Reading mutations in a nanobody against a SUI1-family translation initiation factor

The target is a putative translation initiation factor SUI1 from a eukaryote, and the binder is a nanobody; residues are numbered straight along each chain.

Target sequence: MFFGFDTEGIKDPFKQIGSVDNGSSASRIVHIRNHQRNGRKSVTTVQGLEESLDLKKMVRALKKEFSCNGTIIAHAEHGSIIQLQGDKRQDVVKFLEREKLVTPDQIRIHGA

Starting nanobody, the first parent sequence: QVQLQESGGGLVQAGGSLRLSCAVSGSFSSINDVDWYRQAPGKQRELVASLILGEGTEYADSVKGRFTITRDNAKNTVYLQMNSLKPEDTAVYYCHADVLDISREIKFYDYWGQGTQVTVSS

A model of the two together, with the target as the first chain:
Amino acid sequence: MFFGFDTEGIKDPFKQIGSVDNGSSASRIVHIRNHQRNGRKSVTTVQGLEESLDLKKMVRALKKEFSCNGTIIAHAEHGSIIQLQGDKRQDVVKFLEREKLVTPDQIRIHGA
Amino acid sequence: QVQLQESGGGLVQAGGSLRLSCAVSGSFSSINDVDWYRQAPGKQRELVASLILGEGTEYADSVKGRFTITRDNAKNTVYLQMNSLKPEDTAVYYCHADVLDISREIKFYDYWGQGTQVTVSS
């Protein structure tokens, strides 16, 4: 039986090519914060997503779905941080859960 | 630390054009937003244009269609092209940067330039 030939629908569009899911995701917490800047501006940060994920592809999808600006900053010790224009905390939670990238107990929403 | 240096202000006749420059220098993790503000005498400082997360642009209603914010990443410089200038555009124009520092925790810092005078005569 060729297991890999009939795995239609097991595709994860955000997994990087060649990445291995070795279980490190079970201990990881994803932090979602809103940072109020000047009066009318805010920025949502998403920190702690697994390194196996293609975060550049994810940012492009988030920007398209939420119709907002966004970018990603890589840091050697803190990992990659996604930034989205506006308060997108709840929208990000819905996206991550819908795409089955995290379980609800892995998400920490900060602020009101 | 970050330094902002504005240039390009001056005196111009109504209907004319100016291009302001904001050169960004110093050490930083990321420049998130670069904004242009203006302040006329006796008035509050108001946001004119924003370059958001390096790509998005937003404008005050009073300048839409006349002003354009752009950037040159090679020079770390943001421009404000001001066309069809009106006397009510007369103000000191300030560059502002929203700078991200993630060296310890996520922190945002505000930096301001010294301002450049734009005077539009009728």
């Amino acid at each position: 039986m060729f297991f890999g030939f009939d795995t239609e629908g097991i595709k994860d569009p955000f997994k990087q090519i060649g990445s291995v899911d070795n279980g490190s995701s079970a201990s990881r917490i994803v932090h979602i914060r809103n940072h109020q800047r000047n009066g009318r501006k805010s920025v949502t940060t998403v920190q702690g997503l697994e390194e196996s994920l293609d975060l550049k592809k994810m940012v492009r999808a988030l920007k398209k779905e939420f119709s907002c600006n966004g970018t990603i900053i890589a840091h050697a010790e803190h990992g990659s941080i996604i930034q989205l224009q506006g308060d997108k905390r709840q929208d990000v939670v819905k996206f991550l859960e819908r795409e089955k990238l995290v379980t609800p107990d892995q998400i920490r929403i900060h602020g009101a | 630390q970050v330094q902002l240096q504005e240039s390009g202000g001056g005196l111009v006749q109504a209907g004319g054009s100016l291009r302001l420059s904001c050169a960004v220098s110093g050490s930083f993790s990321s420049i998130n937003d670069v904004d242009w503000y203006r302040q006329a005498p006796g008035k509050q400082r108001e946001l004119v244009a924003s370059l958001i997360l390096g790509e998005g642009t937003e404008y005050a209603d009073s300048v839409k269609g006349r002003f354009t914010i752009t950037r040159d990443n090679a020079k770390n410089t943001v421009y404000l092209q001001m066309n069809s200038l009106k006397p009510e555009d007369t103000a000191v124009y300030y560059c502002h940067a929203d700078v991200l520092d993630i060296s310890r925790e996520i922190k945002f810092y505000d930096y301001w330039g010294q301002g450049t005078q734009v005077t539009v005569s009728s």

The structures here are computed, and so are the verdicts: "better" and "worse" come from predicted interfaces, not from measured affinities.

Is the double mutant I52→V, S103→L an upgrade? In the parent sequence, I52 in CDR2 packs against the target's N69 and Q85. S103 in CDR3 only grazes the target's H75 and H78.
Result: No, a downgrade, and a large one: predicted binding is far worse, so the parent sequence stays. The model finds no settled pose for this mutant, so its new contacts can't be read. Valine is smaller than isoleucine and may fill the space beside N69 and Q85 less well, but the two mutations came together and either could be at fault.

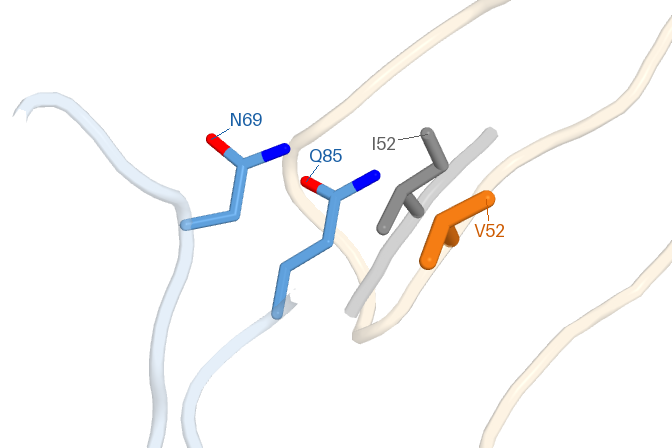
Close-up of I52→V, with the old side chain in gray, the new one in orange and the target's N69 and Q85 in blue. Here and below, any dashes link polar atoms that lie close in one sampled model; the text follows the consensus of the predictions, so the two can differ.

Is the mutant E58→D, F108→L, Y109→W predicted to bind the target more strongly? E58 in CDR2 hydrogen-bonds to the target's Q85. In CDR3, F108 packs on H35 and R37, while Y109 lies near R37 with little contact.
Result: No, it is predicted to bind more weakly, and the parent sequence is kept. No reliable arrangement comes out of the modelling. One plausible cost is the aromatic ring of F108, which leucine can't replace beside H35 and R37, though the trial doesn't separate the three mutations.

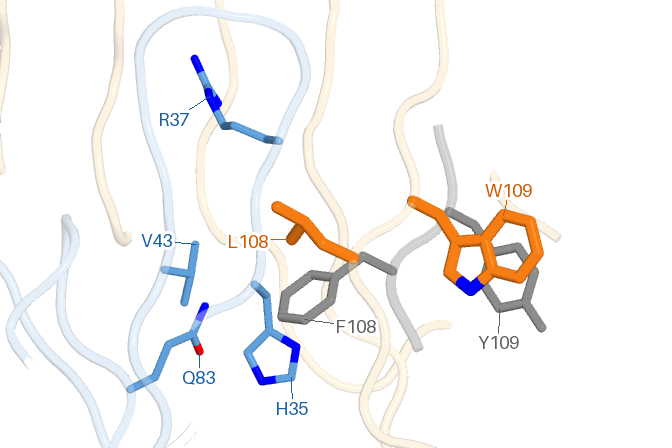
Close-up of F108→L and Y109→W, with the target's H35, R37, V43 and Q83.

True or false: S30→R together with E55→M strengthens binding to the target. S30 in CDR1 packs on the target's I73. E55 in CDR2 forms a salt bridge with the target's K63.
Result: False; binding is predicted to get much weaker, and the parent sequence is unchanged. The mutant's position on the target is too uncertain to list contacts. Methionine carries no charge, so it can't pair with K63 as glutamate does. That may be part of the loss, with the share due to S30→R unknown.

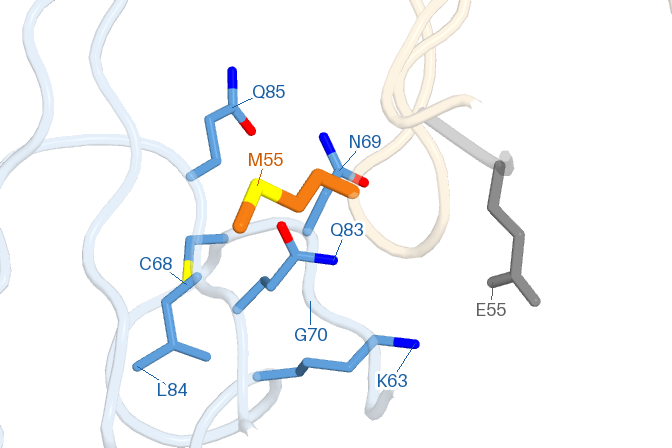
Close-up of E55→M, the mutant laid onto the parent's pose, with the target's K63, C68, N69, G70, Q83, L84 and Q85.

Would D35→E make the binder better? D35 sits in CDR1 and forms a salt bridge with the target's K41.
Result: Probably not; predicted binding looks about the same, and the mutation isn't carried forward. E35 keeps the salt bridge with K41. Around it, S50 loses a hydrogen bond to K41 and E58 loses one to Q85, while H96 and D110 each gain one to N38. Glutamate has the same charge as aspartate, which may be why the change is tolerated.

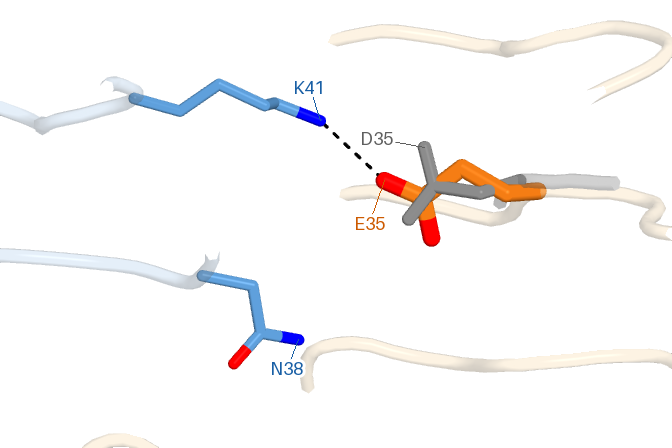
Close-up of D35→E, with the target's N38 and K41.

After the mutations E58→R and D98→H, does binding to the target go down? E58 in CDR2 hydrogen-bonds to the target's Q85. D98 in CDR3 packs on R37 and also forms a salt bridge with it.
Result: Yes, it is predicted to go down, and by a lot; the parent sequence stands. The mutant can't be placed with confidence. Histidine gives up the negative charge that faced R37, perhaps without enough new contact to pay for it. E58→R may contribute as well.

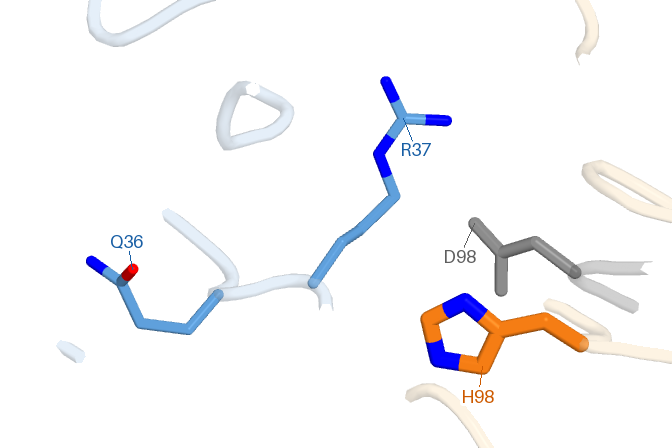
Close-up of D98→H, with the target's Q36 and R37.

Is binding to the target diminished in the D110→E mutant? D110, late in CDR3, forms a salt bridge with the target's R37.
Result: No, it is undiminished: the prediction is about level, and the parent sequence stays as it was. The contacts don't explain this well. E110 no longer pairs with R37 and only brushes N38, and the hydrogen bonds from S50 to K41 and from E58 to Q85 disappear too. The lesson is modest: in this parent, the modelled salt bridge at 110 seems dispensable.

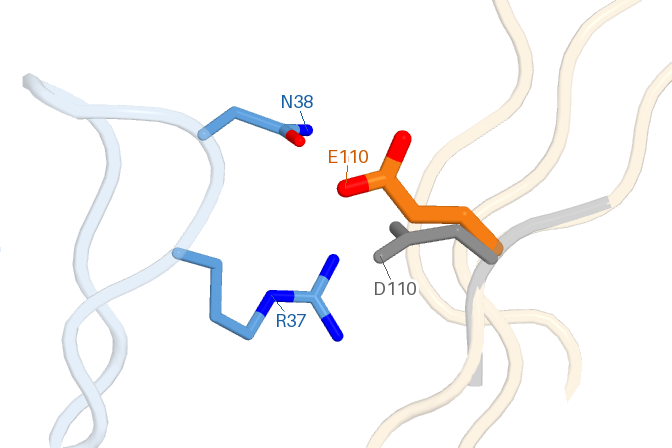
Close-up of D110→E, with the target's R37 and N38.

Is the triple mutant N32→I, G56→F, K107→G an upgrade? N32 in CDR1 hydrogen-bonds to the target's Q83. G56 in CDR2 hydrogen-bonds to N69 through its backbone. K107 in CDR3 has no lasting contact with the target.
Result: No, a severe downgrade by prediction, and none of the three is kept. The mutant has no dependable modelled pose. Isoleucine's side chain can't form a hydrogen bond to Q83, and phenylalanine is very bulky where glycine had no side chain at all. Either could hurt, and the trial can't say which does.

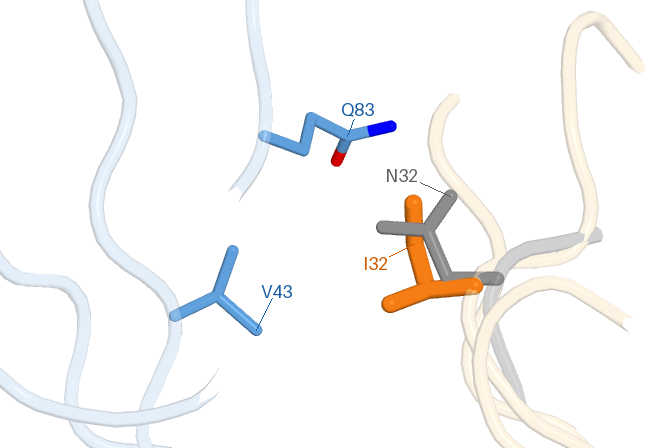
Close-up of N32→I, the mutant laid onto the parent's pose, with the target's V43 and Q83.

Is the mutant S30→E, E58→W predicted to bind the target more strongly? S30 in CDR1 packs on the target's I73, and E58 in CDR2 hydrogen-bonds to Q85.
Result: No, it appears comparable in the prediction, and the parent sequence is retained. E30 still packs on I73. W58 finds no lasting partner, and L53 nearby loses its packing on G70. The hydrogen bond from position 58 to Q85 may therefore be worth little, unless E30 is quietly compensating.

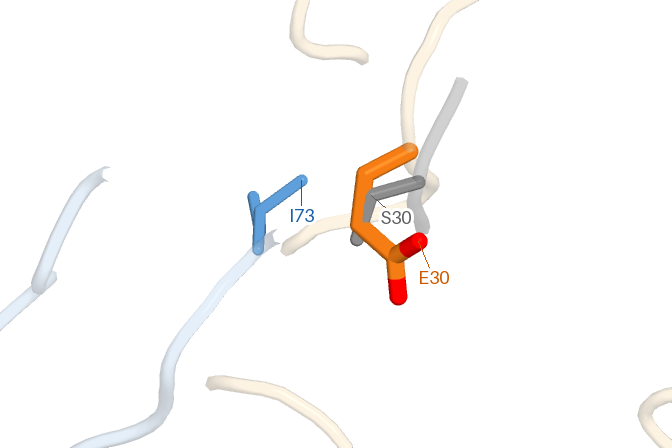
Close-up of S30→E, with the target's I73.

True or false: L53→V with L100→M strengthens binding to the target. L53 in CDR2 packs widely, on the target's N69, G70, T71, Q83, L84 and Q85. L100 in CDR3 comes only lightly against I73 and Q83.
Result: False; predicted binding gets weaker, and the parent sequence remains. The modelling doesn't settle on a pose. Valine is smaller than leucine and probably covers less of that wide patch, though L100→M could also share the blame.

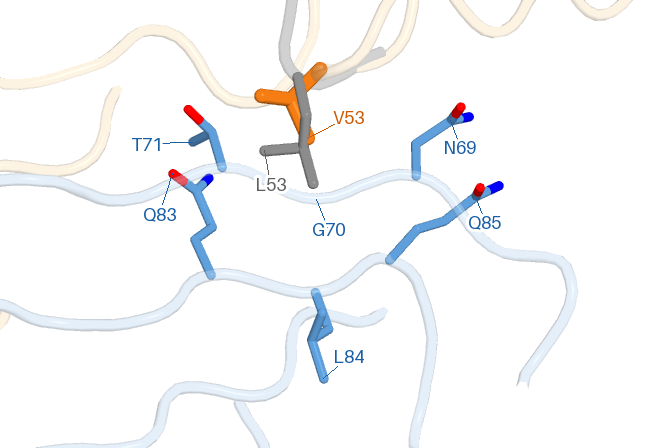
Close-up of L53→V, with the target's N69, G70, T71, Q83, L84 and Q85.

Would D98→W with S103→G make the binder better? Both residues are in CDR3. D98 packs on the target's R37 and forms a salt bridge with it, while S103 lightly touches H75 and H78.
Result: Probably, yes; predicted binding improves, and this mutant becomes the parent sequence. W98 packs on H35, R37 and V43, and G103 makes a backbone hydrogen bond to H78. D35 now forms a salt bridge with R37, and H96 hydrogen-bonds to it. In exchange, I102 and R104 lose their backbone hydrogen bonds to H78, and I102 shifts its packing from I81 to H78. The large aromatic side chain likely makes up for the lost charge at 98, but G103 may also help.

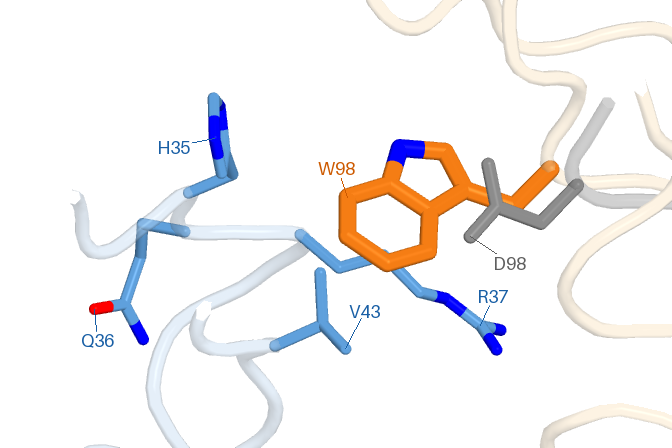
Close-up of D98→W, with the target's H35, Q36, R37 and V43.

After the mutations E105→D, I106→V and F108→Y, does binding to the target go down? All three sit in CDR3. E105 has no lasting contact, I106 packs on the target's H35, T45 and I81, and F108 packs on H35 and V43.
Result: No, it is predicted to go up instead, and the triple mutant is the next parent sequence. Y108 keeps the packing on H35 and V43 and adds a hydrogen bond to Q83. V106 now packs on R33, and D105 still touches nothing steadily. W98 adds packing on Q36, and I102 on I73 and I81, while D33 loses a salt bridge with R37 and L53 loses its packing on G70 and T71. Tyrosine keeps an aromatic ring and adds a polar group, a likely gain, though not an isolated one.

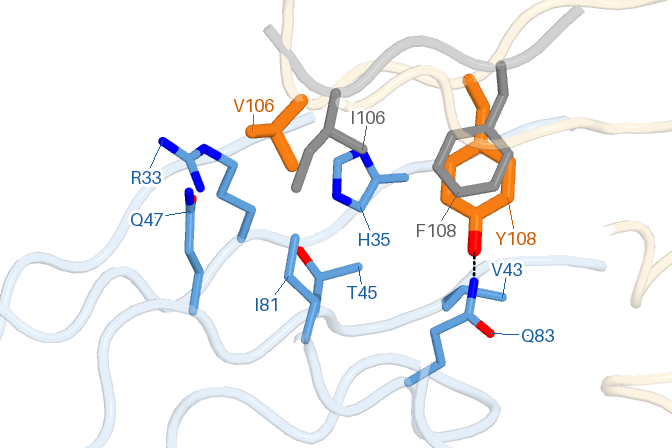
Close-up of I106→V and F108→Y, with the target's R33, H35, V43, T45, Q47, I81 and Q83.

Is binding to the target diminished in the L53→I, W98→G, G103→S mutant? L53 in CDR2 packs on the target's V43, N69, Q83, L84 and Q85. In CDR3, W98 packs on H35, Q36, R37 and V43, and G103 lightly meets H75 and H78.
Result: Yes, strongly diminished in the prediction, so the parent sequence is untouched. No trustworthy pose is available. Glycine has no side chain to replace the tryptophan's broad packing, which is a likely cost, but the other two mutations can't be cleared.

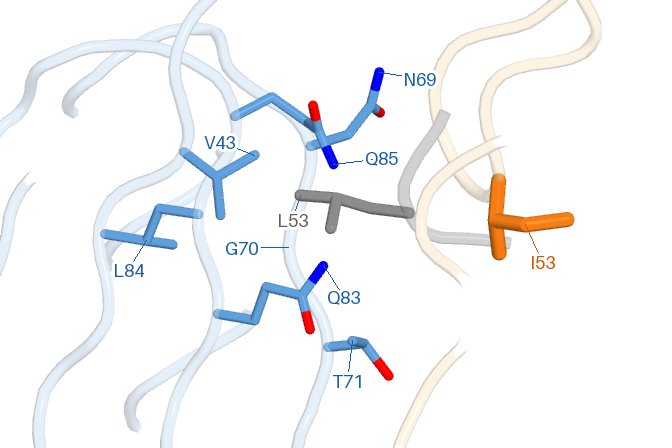
Close-up of L53→I, with the target's V43, N69, G70, T71, Q83, L84 and Q85.

Is L100→I an upgrade? L100 in CDR3 now packs on the target's I73, and this is the only mutation.
Result: No, a large downgrade by prediction, and leucine stays in the parent sequence. Yet I100 still packs on I73. D33 gains a salt bridge with R37, D105 gains one with R33, and V106 packs on H35. The losses are L53 and Y108 packing on V43, and V106 packing on R33. These contacts don't account for so large a drop; perhaps the different shape of isoleucine, equal in size to leucine, disturbs the fit.

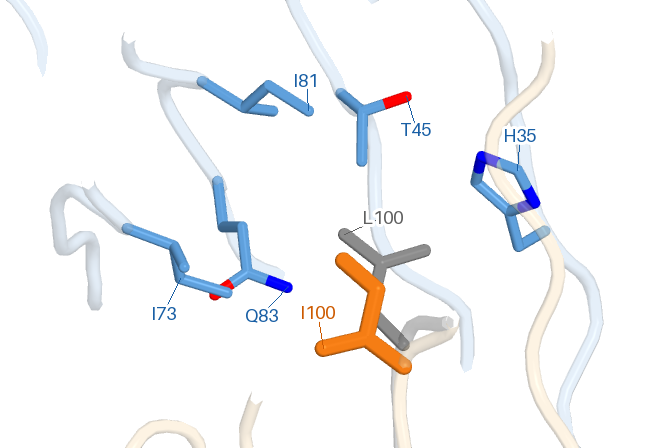
Close-up of L100→I, with the target's H35, T45, I73, I81 and Q83.

Is the mutant W98→I, L100→K predicted to bind the target more strongly? In CDR3, W98 packs on the target's H35, Q36, R37 and V43, and L100 packs on I73.
Result: No, it is predicted to bind far more weakly, and the parent sequence holds. The model can't fix where this mutant sits. Isoleucine is smaller than tryptophan and not aromatic, and lysine brings a charge to the greasy I73. Both are plausible faults, and they aren't separated.

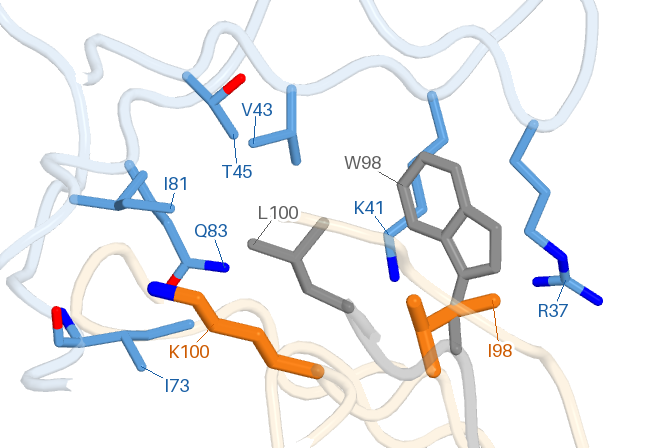
Close-up of W98→I and L100→K, the mutant laid onto the parent's pose, with the target's R37, K41, V43, T45, I73, I81 and Q83.

True or false: D33→E with D35→S strengthens binding to the target. Both are in CDR1. D33 barely reaches the target's K41, while D35 forms salt bridges with R37 and K41.
Result: False; predicted binding gets far weaker, and both aspartates stay in the parent sequence. E33 does pack on R37 and form salt bridges with R37 and R40, but S35 has no steady contact. Y108 adds packing on T45, while I52 loses Q85, L53 loses V43 and E55 loses its salt bridge with K63. Serine has no charge to offer the target's basic residues, and the new pairs at E33 seem not to compensate.

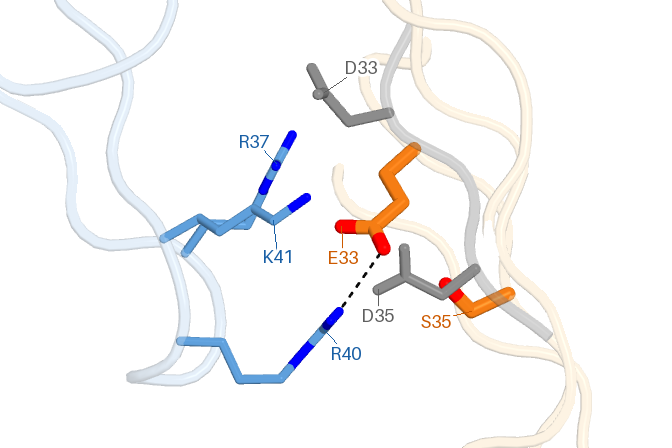
Close-up of D33→E and D35→S, with the target's R37, R40 and K41.

Would E58→K make the binder better? E58 in CDR2 now has only slight contact with the target's Q85.
Result: Probably, yes; binding is predicted to improve, and K58 enters the parent sequence. K58 itself has no steady contact, but the whole pose shifts. D33 gains salt bridges with R37 and R40, and D35 trades its salt bridge with R37 for one with R40. I52 loses its packing on Q85, and L53 its packing on V43. The benefit may come through the new pose, since lysine makes no contact that would explain it.

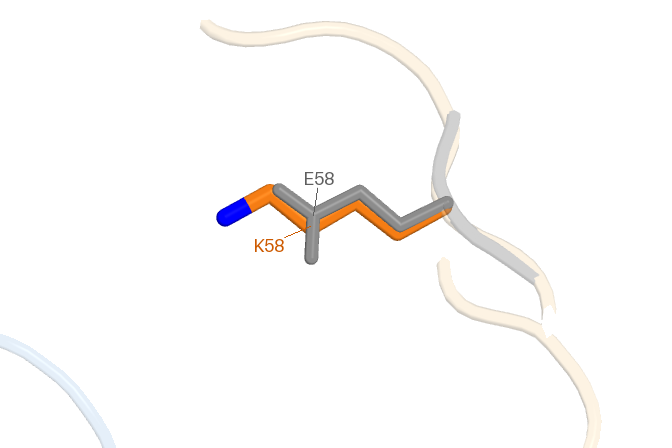
Close-up of E58→K, the old binder laid onto the new pose, with no target residue close enough to be drawn.

After the mutations S30→A and R104→Q, does binding to the target go down? S30 in CDR1 lightly touches the target's I73. R104 in CDR3 hydrogen-bonds to the target's R33 through its backbone.
Result: No, it is predicted to go up, and both mutations join the parent sequence. The listed contacts are the same as before: A30 still brushes I73, and the backbone of Q104 still bonds to R33. Removing a positive charge near R33 may ease repulsion, but the contacts don't prove it, and S30→A may matter too.

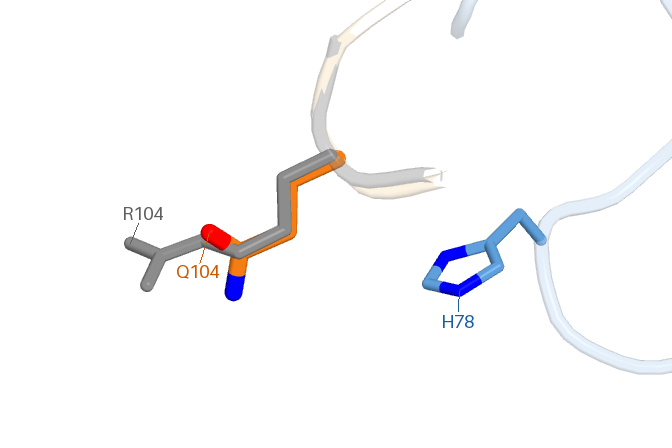
Close-up of R104→Q, with the target's H78.

Is binding to the target diminished in the E55→K, L100→G, Y108→L mutant? E55 in CDR2 now forms a salt bridge with the target's R37, packs on N69 and hydrogen-bonds to Q85. In CDR3, L100 packs on I73, and Y108 packs on H35, V43 and T45 and hydrogen-bonds to Q83.
Result: Yes, greatly diminished in the prediction, and the parent sequence is kept. Its modelled placement is unreliable. Lysine would set a positive charge against R37, glycine removes the side chain facing I73, and leucine lacks tyrosine's ring and polar group. Any of these could hurt, and their shares are unknown.

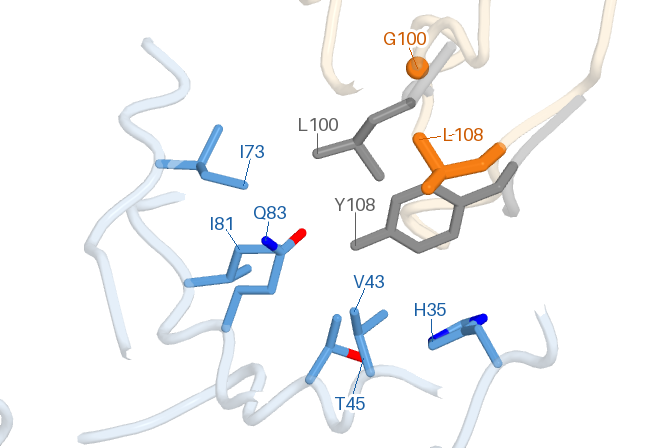
Close-up of Y108→L and L100→G, the mutant laid onto the parent's pose, with the target's H35, V43, T45, I73, I81 and Q83.

The last parent sequence is the overall best, predicted to be far better than the starting nanobody. It carries S30→A, E58→K, D98→W, S103→G, R104→Q, E105→D, I106→V and F108→Y.

Final nanobody: QVQLQESGGGLVQAGGSLRLSCAVSGSFSAINDVDWYRQAPGKQRELVASLILGEGTKYADSVKGRFTITRDNAKNTVYLQMNSLKPEDTAVYYCHAWVLDIGQDVKYYDYWGQGTQVTVSS

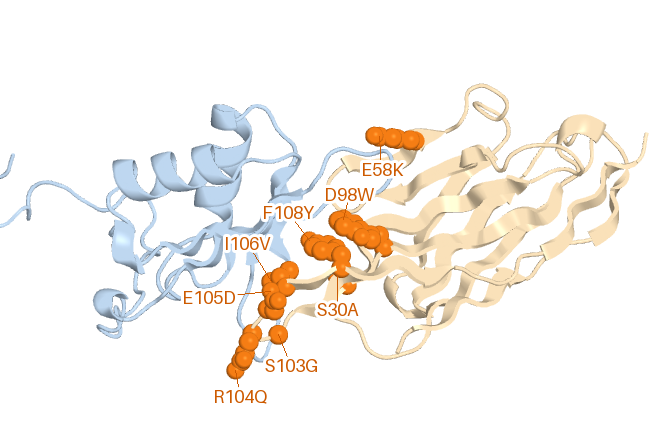
The whole final complex, with the target in pale blue, the nanobody in pale orange and the side chains that differ from the start as orange spheres.

What does this target want from a binder? The predictions favor acidic side chains facing its basic residues. In the final model, D33 and D35 pair with R40, D33 and E55 with R37, and D105 with R33. At 35, glutamate holds level in the starting parent, while serine appears in a far worse mutant. At 55, methionine and lysine both appear in far worse mutants, always with other mutations, so keeping glutamate is the cautious choice.

In CDR3, the predictions favor a large aromatic at 98, where W98 packs on H35, R37 and V43; histidine, glycine and isoleucine all occur in losing mutants. At 108 they favor tyrosine, which packs on H35, V43 and T45 and bonds to Q83, while leucine loses in both its trials, each time in company. Leucine at 100, against I73, has the clearest support, because isoleucine alone is far worse. Leucine at 53 also looks worth keeping, as valine and isoleucine appear only in losing mutants.

Position 58 is more forgiving: lysine helps on its own in a later parent, and tryptophan holds level alongside S30→E, though aspartate and arginine sit in losing mutants. Small residues at 30 and 103 and glutamine at 104 belong to improved mutants, but their separate worth is untested. Above all, the predictions advise against giving up the acids at 35 and 55, shrinking W98, or replacing L100.